Interface replacements in an antibody Fv against a bacterial nucleotidyltransferase family protein

Target protein: MNPAECIREHMPELRDEYLVSKIGIFGSYARGEANNASDVDVLVEFSRPVDLFHFISLQERLAEILGRKVDLATPRALKPLIKDQILREVLYL

Starting Fv: VH: EVQLQESGPSLVKPSQTLSLTCSVTGDTSRIYIWSWIRKFPGNKLEYMGYIARNGSTNYHPSLKSRISITRDTSKNQYYLQLNSVTTEDTATYYCASLNDGVWGAGTTVTVSS VL: DIVLTQSPATLSVTPGDSVSLSCRASQSVGSALHWYQQKSHESPRLLIKYAGLRMSGIPSRFSGSGSGTDFTLSINSVETEDFGMYFCQQQFGGPPTFGGGTKLEIK

The site centres on the target's helical F53 and I56, flanked by acidic E17, E60 and E64 and by a loop running from R48 to D51. Antibody residues are marked heavy or light and numbered sequentially along each chain; unmarked residues are the target's. All structures and binding outcomes are computed, not measured. Each mutant is made from the baseline, the best design so far, and compared with it.

1. Heavy A52R + R53K replaces an alanine that grazes E60 and an arginine paired with E64. As a result, predicted affinity is gained, and the mutant becomes the baseline. Heavy R52 lies against I56, hydrogen-bonds to Q59 and forms a salt bridge with E60, while heavy K53 keeps the E64 pairing. The new arginine plausibly helps, though neither replacement is isolated.

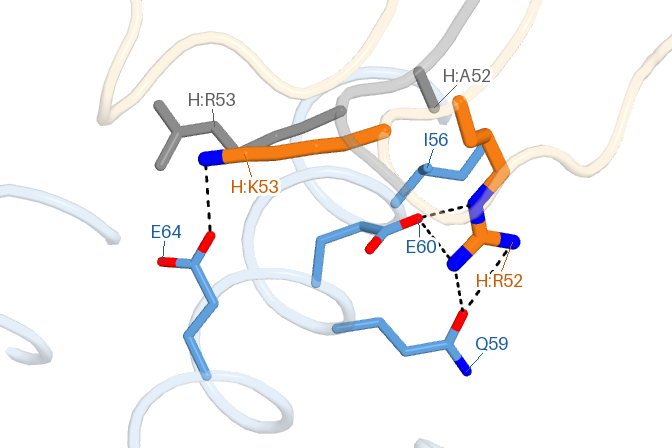
Heavy A52R + R53K beside I56, Q59, E60 and E64, with old side chains gray, new ones orange and target residues blue. Here and below, any dashes link polar atoms that lie close in one sampled model; some don't hold up in repeat predictions, and the text doesn't count them.

2. Heavy R30V + R52K with light Y50S + F92A alters arginines paired with E13 and E60, and aromatic rings resting against D51. The predicted binding call is a loss. Heavy K52 retains the E60 bridge but not the Q59 bond, heavy V30 cannot pair with E13, and light S50 disengages. Stripping these contacts together probably accounts for the cost.

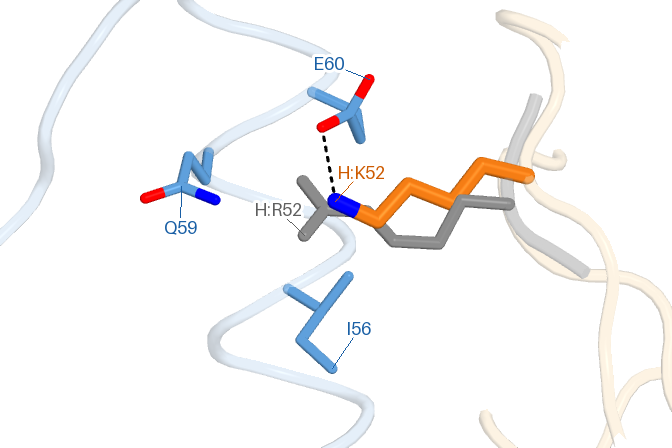
Heavy R52K with I56, Q59 and E60.

3. Light G30D replaces a glycine that makes no lasting contact. Modelled binding improves, and the replacement is kept. The aspartate only brushes P49, and heavy N99 regains a hydrogen bond to the F53 backbone. These small changes do not clearly explain the gain.

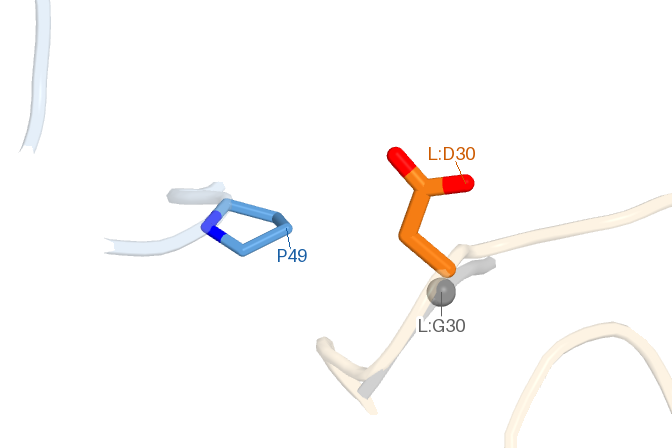
Light G30D near P49.

4. Heavy N54S + light Q91A changes an asparagine lying against E60 and a glutamine that hydrogen-bonds to D51 and touches F53. In the prediction, this mutant looks neither better nor worse than the baseline, which stands. The serine hydrogen-bonds to E60; the alanine loses the D51 bond but keeps a backbone link to L52. The effects may cancel, or both may be small.

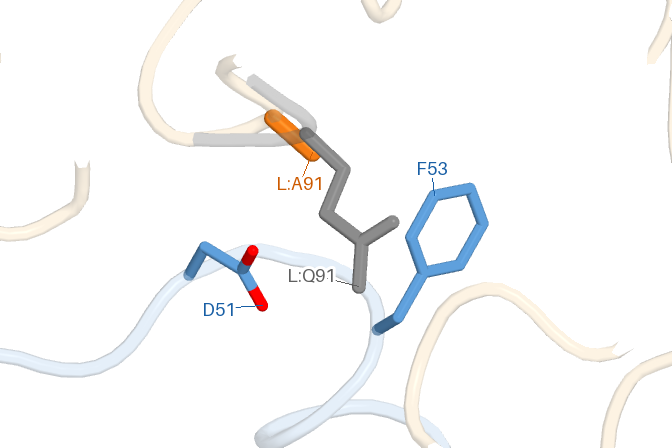
Light Q91A with D51 and F53.

5. Heavy I33W enlarges a residue seated against F53 and I56. If it is introduced, the computed verdict is severe impairment. Tryptophan keeps both neighbours and bonds to S57, but heavy R52 loses its close fit against I56 and E60. The ring probably crowds the adjacent heavy-chain loop.

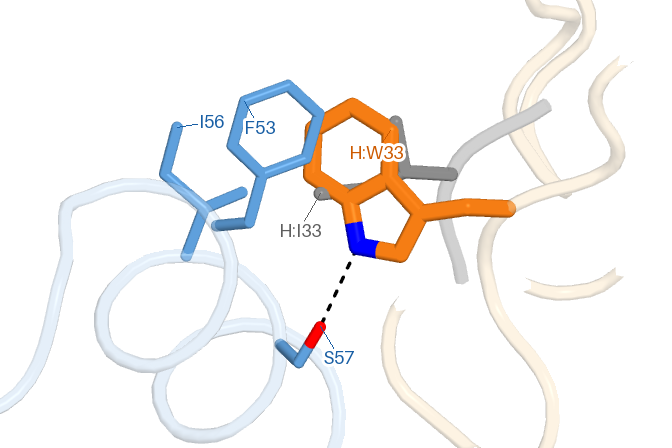
Heavy I33W with F53, I56 and S57.

6. Heavy N54S with light G52S + L53E + G94L replaces the asparagine against E60, a leucine skimming R48 and two glycines clear of the target. Predicted affinity is gained as a result, and all four are carried forward. Heavy S54 hydrogen-bonds to E60, light E53 pairs with R48, and light L94 meets L52; light S52 remains unengaged. Better polar and hydrophobic matching probably helps, but the credit cannot be divided.

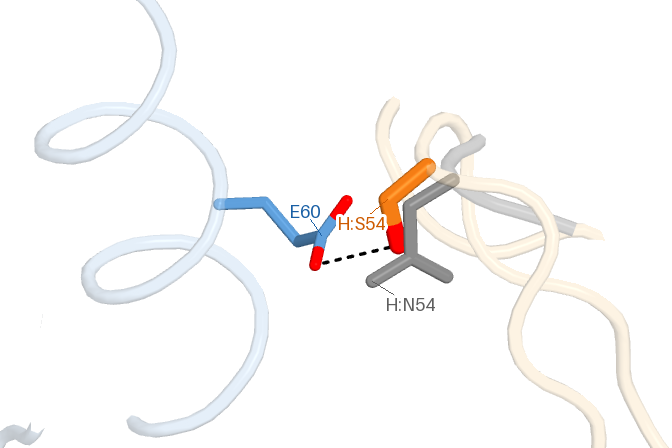
Heavy N54S beside E60.

7. Heavy R52F + S54N with light Y50M + G93L changes polar partners of E60, the tyrosine bonded to D51 and a glycine near L52. The computed binding call is a large loss. Heavy F52 retains only I56, heavy N54 scarcely reaches E60, and light M50 covers the loop without hydrogen bonds. Losing polar contacts on both flanks is the likely cause.

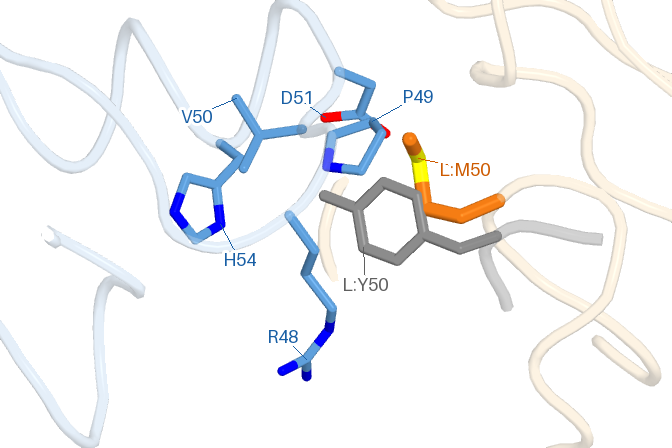
Light Y50M with the R48 to D51 loop and H54.

8. Heavy R52L + L98K with light Y50W + F92W alters residues touching E60, F53, D51 and, faintly, L52, respectively. Modelled binding holds, and the baseline stays. Heavy L52 touches I56 and E60 without a salt bridge, and heavy K98 leaves F53. Light W50 keeps a D51 hydrogen bond and spreads onto L19, R48 and H54, which may offset those losses.

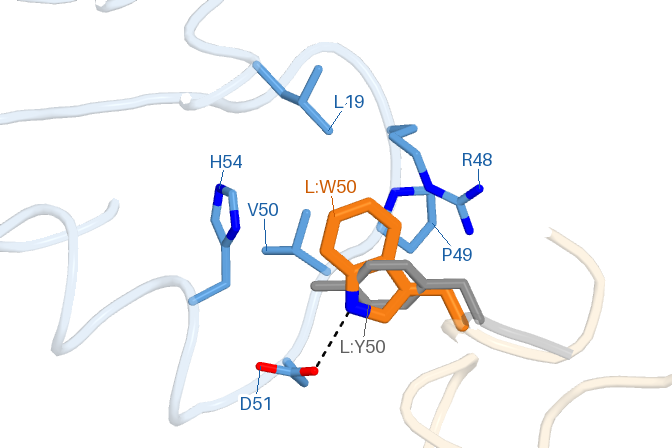
Light Y50W with L19, the R48 to D51 loop and H54.

9. Heavy N99H replaces an asparagine that touches F53 and hydrogen-bonds to S57. The mutant looks equivalent to the baseline in predicted binding and is not kept. Histidine retains F53 and trades the S57 bond for contact with H54, apparently an even exchange.

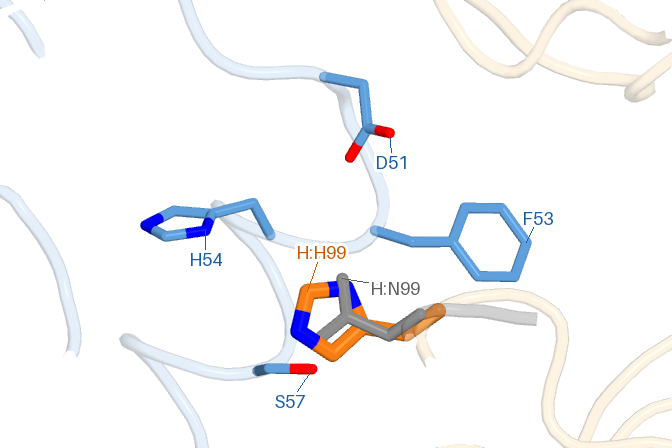
Heavy N99H with D51, F53, H54 and S57.

10. Heavy K53H removes the lysine paired with E64. If it is introduced, the expected verdict is no change. Histidine only grazes E60 and E64, suggesting that this salt bridge contributes little.

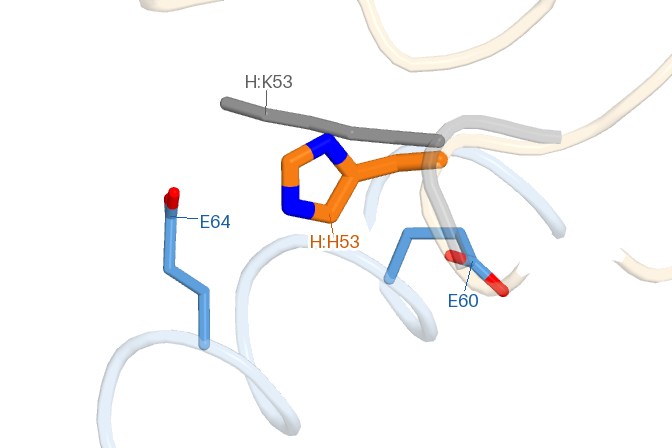
Heavy K53H near E60 and E64.

11. Heavy S29L + S35G + K53F + N99D replaces serines skimming E64 and F53, the lysine paired with E64 and the asparagine bonded to S57. As a result, predicted affinity is neither gained nor lost. Heavy D99 keeps the S57 bond but leaves F53, and the others make little or no contact. The surrendered interactions appear dispensable.

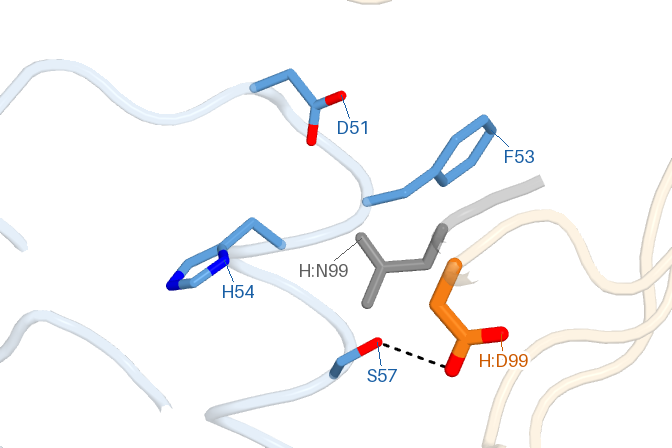
Heavy N99D with D51, F53, H54 and S57.

12. Heavy R52Y + light E53D changes the salt-bridge partners of E60 and R48. The predicted binding call is a loss. Aspartate still pairs with R48, whereas tyrosine rests on I56 and E60 without the arginine's polar bonds. Their absence may matter more here than in mutant 8, where light W50 adds contact elsewhere.

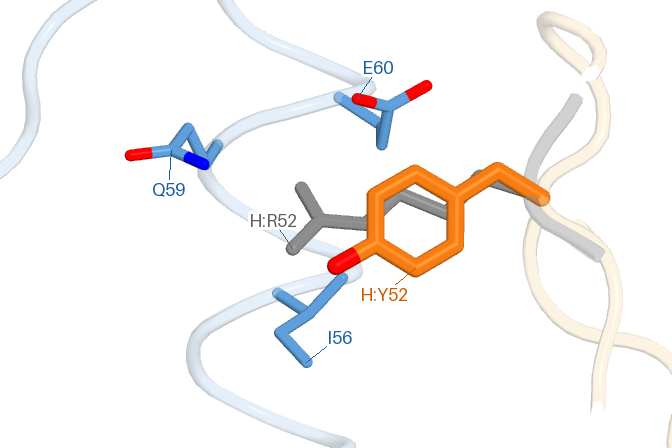
Heavy R52Y with I56, Q59 and E60.

13. Heavy S35R + Y50W with light Y50I + G93S alters, respectively, a serine near F53, a tyrosine against F53 and I56, the tyrosine bonded to D51 and a glycine near L52. Modelled binding worsens. Both new heavy-chain residues touch F53, which heavy N99 leaves, and light I50 meets the loop without hydrogen bonds. The missing D51 bonds or crowding around F53 could be responsible.

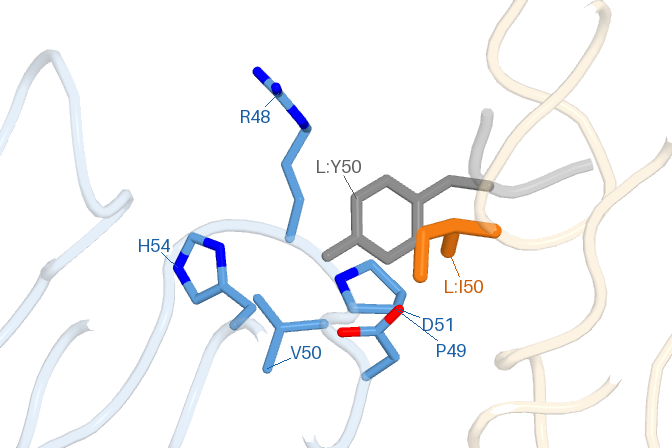
Light Y50I with the R48 to D51 loop and H54.

14. Light G93Y replaces a glycine that skims L52. The mutant looks like neither a better nor a worse predicted binder than the baseline. Tyrosine finds no stable partner, so it probably points away from the interface.

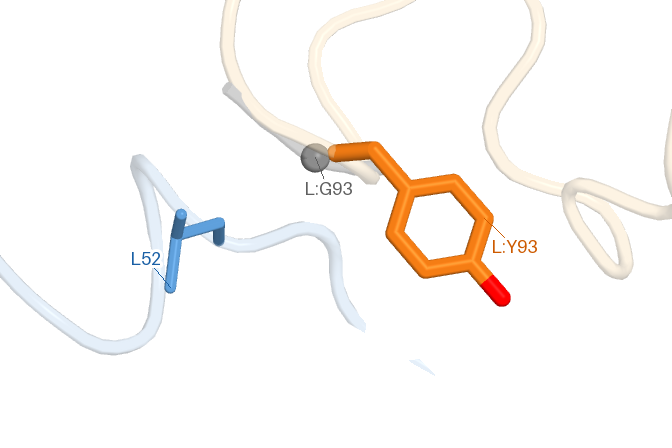
Light G93Y near L52.

15. Heavy R30K + K53R + N99R with light Q91G changes partners of E13 and E17, of E64, of S57 and of D51, respectively. If these are introduced, the computed verdict is no change. The E17 and E64 bridges persist, heavy R99 reaches Y18, H54 and the E17 backbone, and light G91 keeps only its backbone bond to L52. Added and lost contacts may balance.

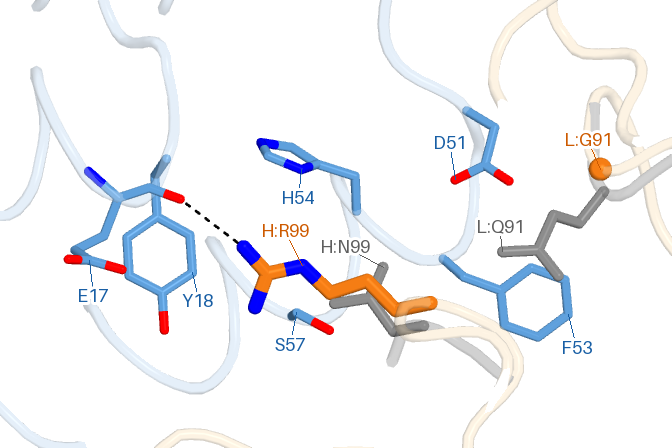
Heavy N99R + light Q91G with E17, Y18, D51, F53, H54 and S57.

16. Heavy S35D + Y50L + S54D with light A32V replaces a serine near F53, the tyrosine against F53 and I56, the serine bonded to E60 and an alanine against D51. The predicted binding call is a large loss. Heavy D54 puts negative charge beside E60, heavy L50 loses I56, and light Q91 loses its L52 bond. Repulsion and poorer hydrophobic cover are plausible contributors.

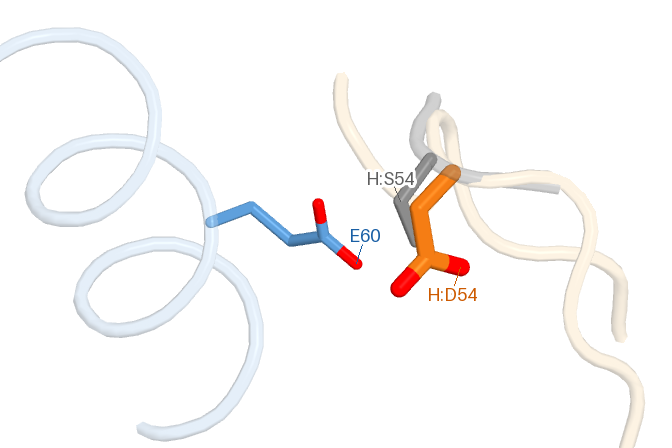
Heavy S54D beside E60.

17. Heavy R30E + light A32Y changes the arginine paired with E13 and E17 and the alanine against D51. Modelled binding worsens. The glutamate faces like-charged E17; the new tyrosine bonds to the V50 backbone, but light Y50 loses part of its hold on the loop. Charge reversal, competition between the tyrosines, or both may explain the result.

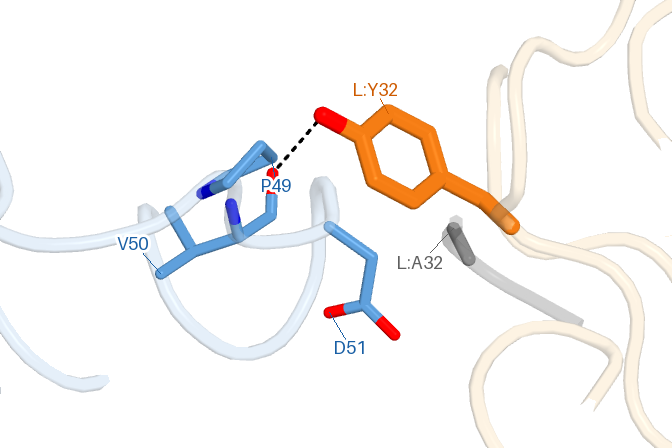
Light A32Y with P49, V50 and D51.

The best design is mutant 6, which carries heavy A52R + R53K + N54S and light G30D + G52S + L53E + G94L. It is predicted to bind far better than the starting Fv, with a confidently modelled interface.

Final Fv: VH: EVQLQESGPSLVKPSQTLSLTCSVTGDTSRIYIWSWIRKFPGNKLEYMGYIRKSGSTNYHPSLKSRISITRDTSKNQYYLQLNSVTTEDTATYYCASLNDGVWGAGTTVTVSS VL: DIVLTQSPATLSVTPGDSVSLSCRASQSVDSALHWYQQKSHESPRLLIKYASERMSGIPSRFSGSGSGTDFTLSINSVETEDFGMYFCQQQFGLPPTFGGGTKLEIK

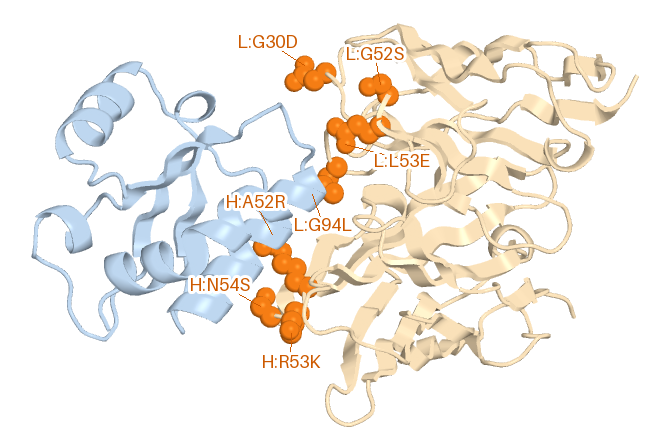
The final complex, with the target pale blue, the antibody pale orange and side chains that differ from the start as orange spheres.

For this target, the predictions favor hydrophobic cover of F53 and I56 by heavy I33 and heavy Y50, with light P96 against F53 and light L94 against L52. On the acidic flank, they favor positive charge or hydrogen-bond donors: heavy R52 and heavy S54 at E60, and a basic heavy residue 30 near E17. Along the loop, they favor a hydrogen-bonding aromatic at light 50, an acid at light 53 opposite R48, and aspartate at light 30. Several of these preferences rest on combined replacements. Heavy 53, heavy 99 and light 93 appear tolerant. The predictions argue against tryptophan at heavy 33 and, less directly, against acids at heavy 30 or heavy 54 and non-aromatic residues at light 50.